# Fitting a nanobody to a DUF433 protein

A tyrosine sits just past the end of a helix in the target, a DUF433 domain-containing protein from Cyanophyceae. The site around it mixes nonpolar side chains with polar groups, and the binder is a 125-residue nanobody.

Target sequence: MITKELRQELLTLSPEEKTEIIQLLDGINKTPEVVGGAARIRNTRIPVWSLLQSRQMGANDLEILEAYPGLTQTDLNNAWFYAETFPAEIDLAIADNQAD

Starting nanobody: DVQLVESGGGLVNPGGSLRLSCAASGRTLFIPIMGWFRQAPGKEREFVVAINWGGRTKDAVSLEGRFTISRDNAKNTVYLQINSLRPEDTAVYYCASAPQLSKDVSVYEEDYPYWGQGTLVTVSS

Predicted structure:
């Protein structure tokens, strides 16, 4: 349940801000028991941390789209925006997936 | 599109060894997961072994560690070393590649969008 304060903030967003948040909310999901609850692209099993890790390994967006079939550039843009918004979450997820 | 080309198949004696190669080619040099499956005559294709970019591997328990994968990321090539060959290892061996969806490599063929044409390994009886 969202607070009254958050509801008020959402209702005052500019048209651009509304478009951005709706695109992110539709484009990134967290679901318990799907890829360990990690942030994922739409309803796919593709976690945001995996895309960020690929970028850190030197892959560009075109290479990532080829390696992860079914994704679009919009999906990558959403992933990059999510990671900029929650860098500690993504860094931790990458570290956890490299650990033994 | 990623193109995968297997090589190194052939006829071998029981107890022998064989090394298969799979080279990825095309526009991309980035392949998160590479792995091997095999299909014996009249049977379903089954997982053999896979390796991620960082070198983490997973192999089929039923193969008793006789199959070892290694990877050269600079060449986008993986190798399958098969030791102590048995007649039941006779199969077409397929290289496949996949995105990284979890810490572990996937054992399910539906998670692998790209496939090679296969190379035949025959172990004489």
């Amino acid at each position: 349940m969202i607070t009254k304060e958050l509801r008020q903030e959402l209702l005052t967003l500019s048209p651009e801000e509304k478009t951005e948040i709706i695109q992110l909310l539709d484009g990134i999901n967290k679901t318990p028991e799907v890829v360990g609850g990690a942030a994922r692209i739409r309803n796919t099993r593709i976690p945001v941390w995996s895309l960020l890790q690929s970028r850190q390994m030197g892959a560009n967006d075109l290479e990532i789209l080829e390696a992860y079939p079914g994704l679009t550039q919009t999906d990558l843009n959403n992933a990059w925006f999510y990671a900029e918004t929650f860098p500690a979450e993504i860094d931790l997820a990458i570290a956890d997936n490299q650990a033994d | 599109d990623v193109q995968l080309v297997e090589s190194g198949g052939g006829l071998v004696n029981p107890g022998g060894s064989l090394r298969l190669s799979c080279a990825a080619s095309g526009r991309t040099l980035f392949i998160p997961i590479m792995g091997w499956f095999r299909q014996a005559p009249g049977k379903e294709r089954e997982f053999v072994v896979a390796i991620n970019w960082g070198g983490r591997t997973k192999d089929a328990v039923s193969l008793e560690g006789r199959f070892t994968i290694s990877r050269d990321n600079a060449k986008n090539t993986v190798y399958l070393q098969i030791n102590s060959l048995r007649p039941e290892d006779t199969a077409v061996y397929y290289c496949a590649s996949a995105p990284q969806l979890s810490k572990d490599v996937s054992v399910y063929e539906e998670d692998y969008p790209y496939w090679g044409q296969g190379t035949l390994v025959t172990v004489s009886s």

All structures and outcomes here come from computation, with no experimental measurement. Numbering is sequential along each chain, and residues belong to the binder unless marked as the target's.

Initially, CDR1 lies against target S54, M57, A59 and A67, CDR2 reaches target M57 and the chain's tail, and CDR3 spans target I46, W49, Y68, P69 and N97. Each variant is compared with the baseline, the best design so far.

## CDR1 and the neighboring loops

What happens with F30I in CDR1 and P99Q, K103I and Y114H in CDR3? Predicted binding is much weaker, and the variant cannot be placed reliably. It gives up F30's ring against target M57, P99 against target Y68, and K103's hydrogen bond to the target A99 backbone. Any of these losses could matter.

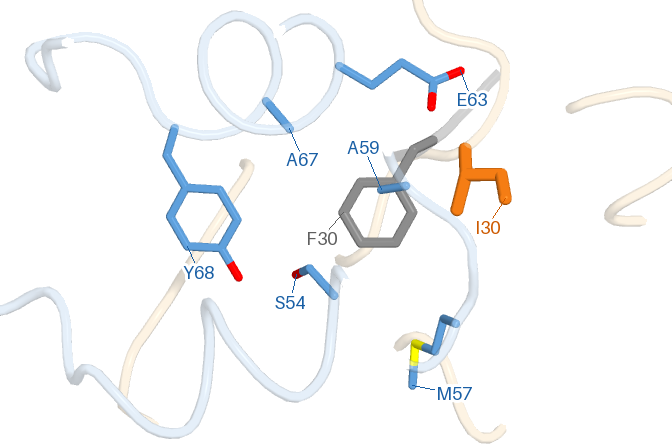
F30I, laid onto the earlier pose near target S54, M57 and A67, with the old side chain gray, the new one orange and target residues blue. Each close-up shows one of several predicted models, with close polar atoms joined by dashes; the text counts only contacts that most of the models share.

How do R27P, I31F and P32M, all in CDR1, fare? The modelled interface improves, and all three enter the baseline. I31 had no consistent contact, whereas F31 meets target S54, M57, A59, E63 and A67. M32 keeps target A67 but loses Y68, and position 27 still only grazes target E66. A ring covering this largely nonpolar patch is a plausible cause, though it is not tested alone.

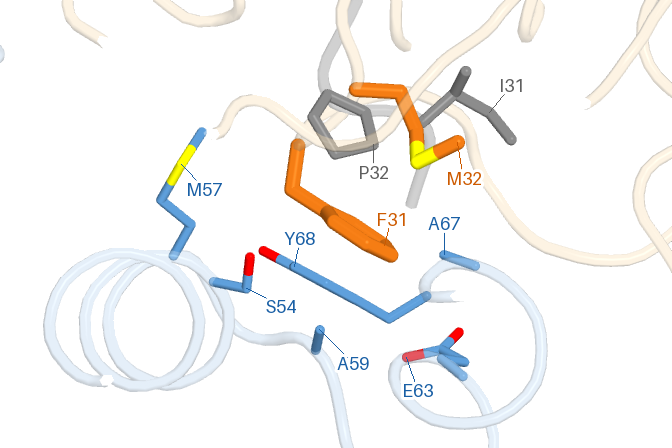
I31F and P32M near target M57, A59 and A67, with the old binder laid onto the new pose.

What follows from F31T, M32P, W53R and K103R? They are predicted to impair binding severely, leaving no dependable pose. Threonine is far smaller than the F31 ring, and arginine puts a charge where CDR2's W53 met target Q53 and M57. Both changes could be costly.

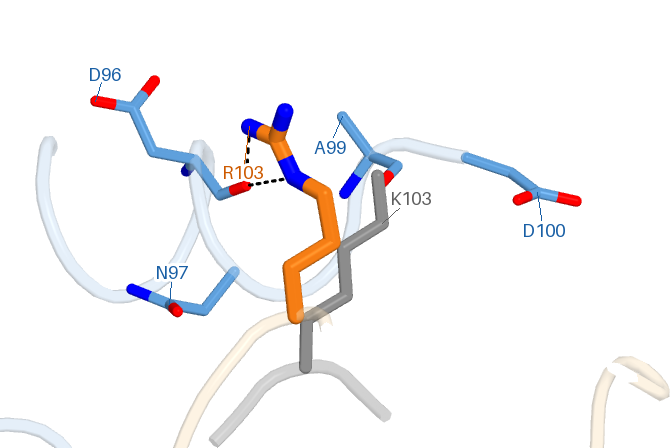
K103R beside target D96, N97, A99 and D100.

What do T28V, F31H and P99I do? The modelled interaction gets weaker, and the pose shifts. V28 gains target M57, and I99 adds target A67 to Y68. The more polar H31, however, hydrogen-bonds to target Q53 and leaves target S54, A59, E63 and A67. The new contacts apparently do not repay that loss.

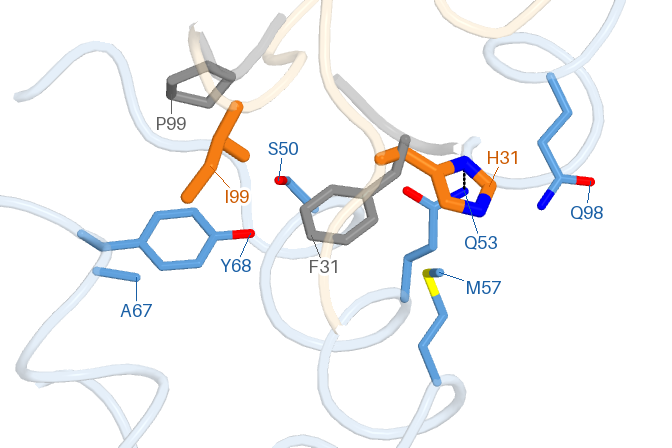
F31H and P99I near target Q53, M57 and Y68, with the old binder laid onto the new pose.

How does the CDR3 pair P99R and Y114N perform? The modelled interface deteriorates sharply, and no pose is trustworthy. A long, charged side chain replaces the compact proline against target Y68, while Y114, which hydrogen-bonded to the backbone of target E66 and A67, loses its ring. The two effects cannot be separated here.

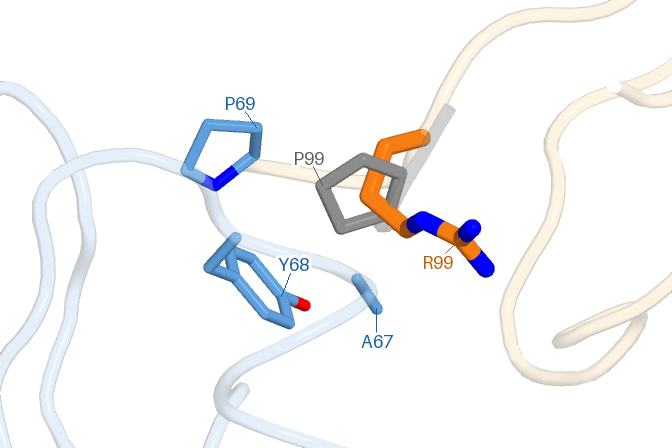
P99R beside target A67, Y68 and P69.

What about the hydrophobic exchanges F30L, F31I and L101F? Predicted binding is weaker. L30 holds target M57 but loses G58 and A59. I31 gains target I64 while losing M57 and E63. F101 touches the same target residues as leucine: I46, P47 and Y68. Shape in CDR1 may therefore matter as well as hydrophobicity.

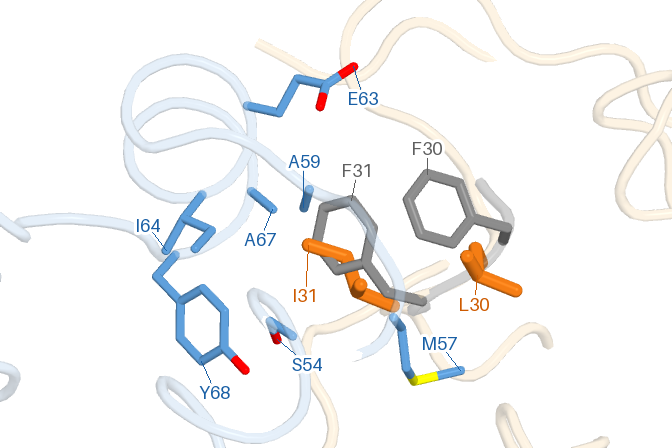
F31I and F30L near target S54, M57, A59 and I64.

## CDR3 and the loops beside it

Where do F31R, P99F, L101R and S102K lead? The combination is predicted to be strongly deleterious, with no credible placement. Two of its three new positive charges replace hydrophobic contacts, including L101's with target I46, P47 and Y68. Such surfaces offer little compensation for stripping water from a charge.

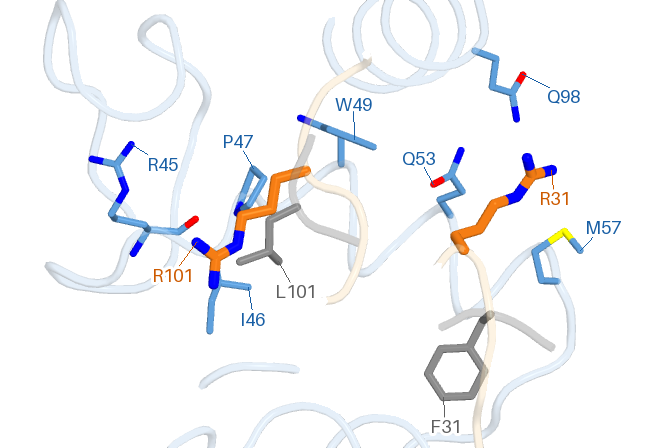
L101R and F31R near target R45, I46, P47 and M57.

What comes of F31M, R56N, P99R and K103Q? The modelled interaction gets much weaker, and the binder's position is uncertain. CDR2's R56 only skimmed target A99, so the likelier costs are the lost F31 ring, the charge beside target Y68 and the shortened reach toward target N97 and A99.

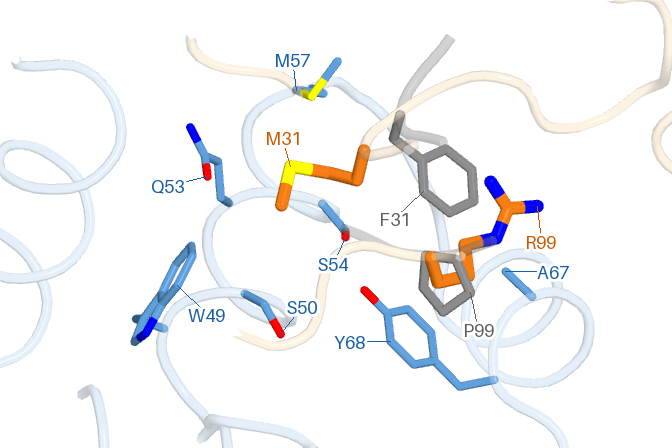
F31M and P99R near target S54, M57, A67 and Y68.

What is the effect of Q100P and V105P in CDR3? They are predicted to improve binding, and both join the baseline. P100 keeps the backbone hydrogen bond to target S50 and adds contact with target Y68. Position 105 stays off the target, while K103 moves its hydrogen bonding from target N97 and A99 to the D96 backbone. Prolines restrict backbone motion, so a stiffer loop may contribute.

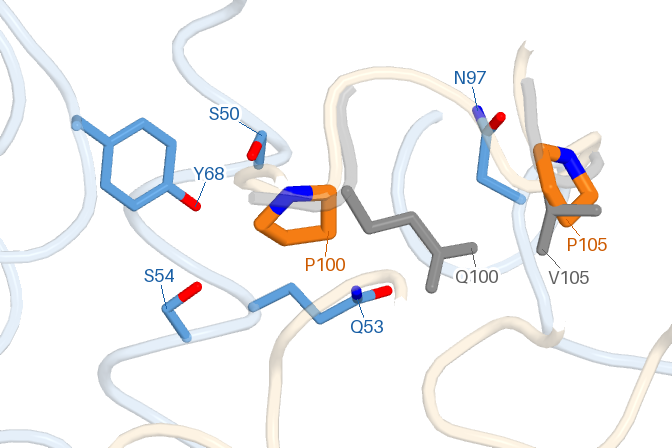
Q100P and V105P, with target S50, Q53, Y68 and N97.

How does the design respond to N52F in CDR2 and L101K? Predicted binding is far weaker. F52 loses asparagine's contact with target A99. K101 only brushes target I46, P47 and Y68, where leucine sat firmly. Its charge probably suits that nonpolar surface poorly, especially with target R45 nearby.

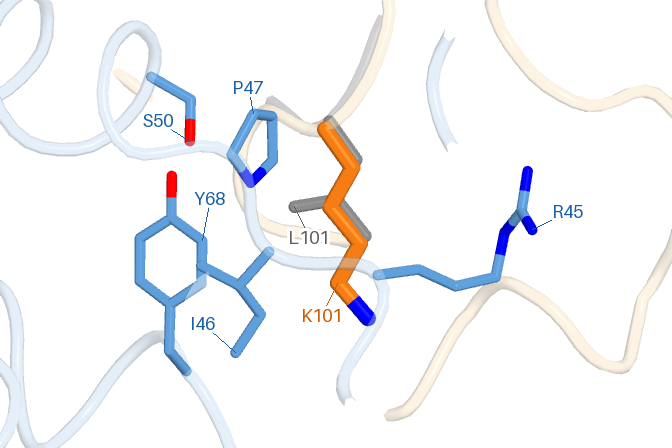
L101K beside target R45, I46, P47 and Y68.

What do F31L, L101H and S102P bring? The modelled interface deteriorates greatly. L31 retains target S54, M57 and A59 but misses A67. H101 leaves target I46, P47 and Y68 and merely grazes W49, while position 102 remains peripheral. Thinner nonpolar contact in two loops is a likely explanation.

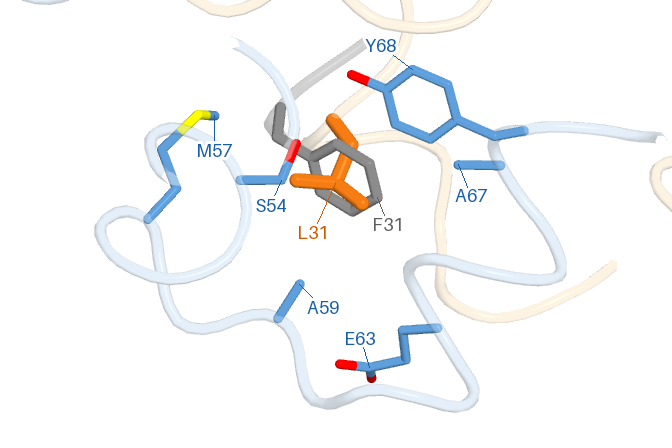
F31L near target S54, M57, A59 and A67.

## CDR2 and the end of CDR3

What results from W53L, P100N, P113M and Y114N? The modelled interaction gets stronger, and the baseline takes all four. L53 keeps only target M57. N100 loses target Y68 but preserves the backbone bond to S50, meets W49 and hydrogen-bonds to Q53. M113 extends beyond target P69 to I46 and Y68, and N114 still bonds to the target A67 backbone.

An amide suits polar target Q53 and methionine suits the nonpolar patch, though neither can take sole credit. Y114N is evidently tolerated here, which casts suspicion on P99R in their earlier pairing.

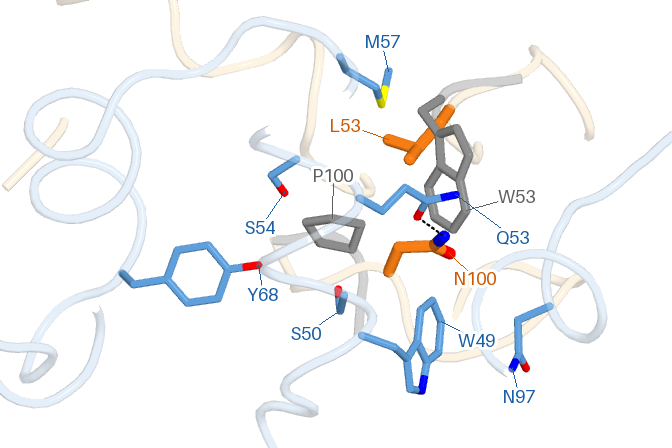
P100N and W53L near target W49, S50, Q53 and M57.

How do L53A, S102E and D111E compare? They are predicted to impair binding. A53 still touches target M57, E102 stays marginal, and E111 preserves the salt bridge that D111 now makes with target R45. The contacts do not clearly explain the decline.

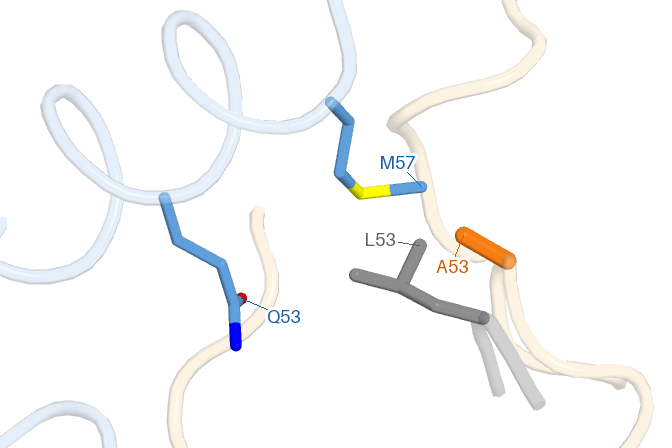
L53A beside target Q53 and M57.

What happens with L53Y, P99I, K103R and M113S? Predicted binding is much weaker. Y53 adds a hydrogen bond to target Q53, and I99 adds target I46. But R103 only skims target N97, Q98 and A99, where lysine lay closely, and little S113 gives up methionine's hold on target I46, Y68 and P69. These losses seem to outweigh the gains.

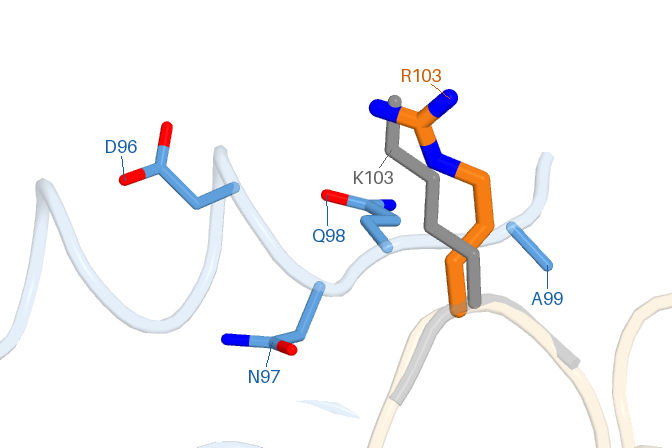
K103R beside target D96, N97, Q98 and A99.

## The surface around target M57 and A67

How do F30M, F31Q, M32F and D111Y fare? The set is predicted to be highly deleterious, and the model finds no reliable arrangement. The rings at 30 and 31 disappear together, and tyrosine cannot supply D111's negative charge to target R45. Either loss could contribute.

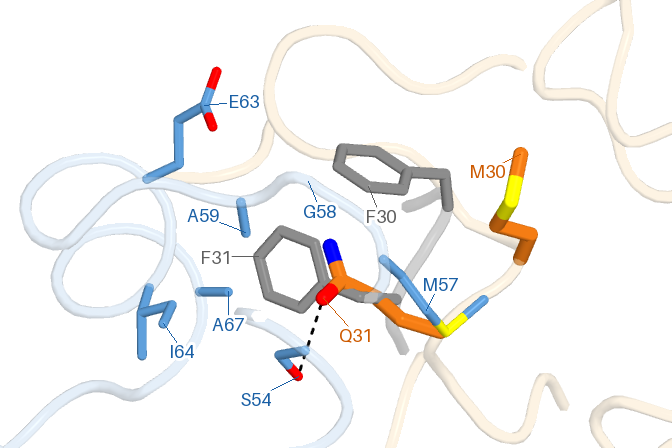
F31Q and F30M near target M57, G58, A59 and A67.

What do F30Y, F31Y, N52K and L101T achieve? The modelled interface deteriorates. Y30 loses steady contact with target M57, G58 and A59. Y31 gains target M57 but loses E63, I64 and A67. K52 bonds to the target N97 backbone, and T101 touches target V35 as well as P47. The added hydroxyls may fit poorly where plain phenyl rings sat.

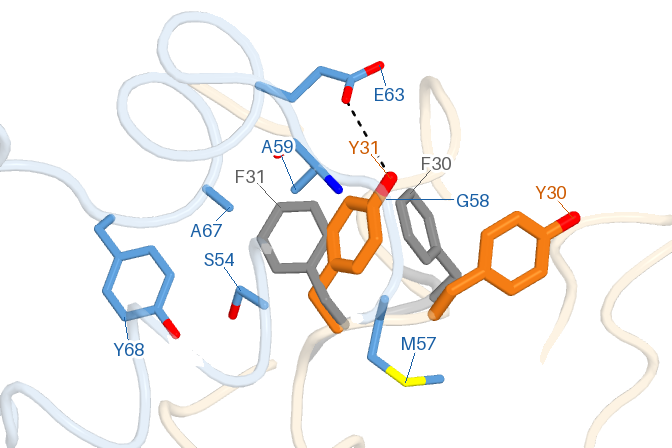
F31Y and F30Y near target M57, G58, A59 and A67.

What is the outcome of F31K, M32P, N100F and M113P? The modelled interaction gets far weaker, without a convincing pose. Lysine brings charge to a largely nonpolar patch, phenylalanine cannot reproduce N100's side-chain hydrogen bonding, and both methionines near target Y68 are gone. Their individual costs are unknown.

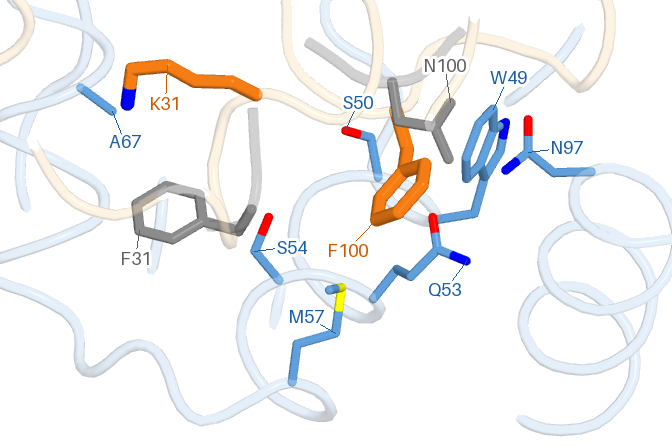
N100F and F31K near target W49, Q53, M57 and A67.

## What the predictions favor

The best design carries R27P, I31F, P32M, W53L, Q100N, V105P, P113M and Y114N. Its modelled interface is confident, and predicted binding is much stronger than at the start.

Final nanobody: DVQLVESGGGLVNPGGSLRLSCAASGPTLFFMIMGWFRQAPGKEREFVVAINLGGRTKDAVSLEGRFTISRDNAKNTVYLQINSLRPEDTAVYYCASAPNLSKDPSVYEEDYMNWGQGTLVTVSS

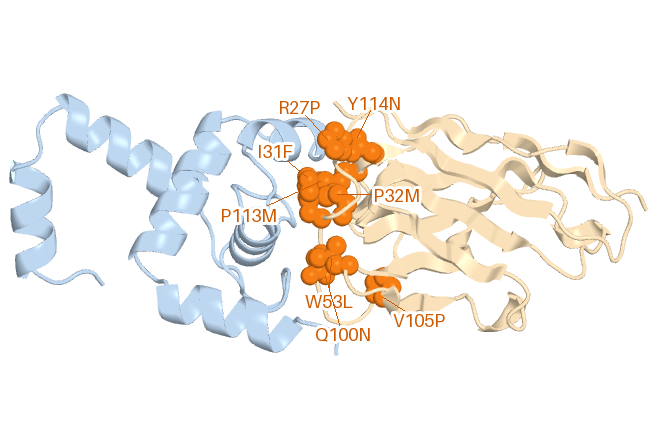
The final complex, with the target pale blue, the binder pale orange and side chains that differ from the start as orange spheres.

Substitutions always come in groups, so preferences at single positions are inferences. The predictions favor phenylalanines at 30 and 31, covering target S54, M57, G58, A59, I64 and A67, flanked by M32 and L53. Around target I46, P47, Y68 and P69, they favor nonpolar side chains: compact P99, L101 and the longer M113.

Favored polar residues have specific partners: N100 with target S50 and Q53, D111 with target R45, and N114 with the target A67 backbone. Lysine at 103 lies along target N97 to A99.

The predictions argue against charged or polar side chains at 31, 99 and 101, against shrinking the CDR1 rings or adding hydroxyls to them, and against trading broad nonpolar contact for an extra hydrogen bond.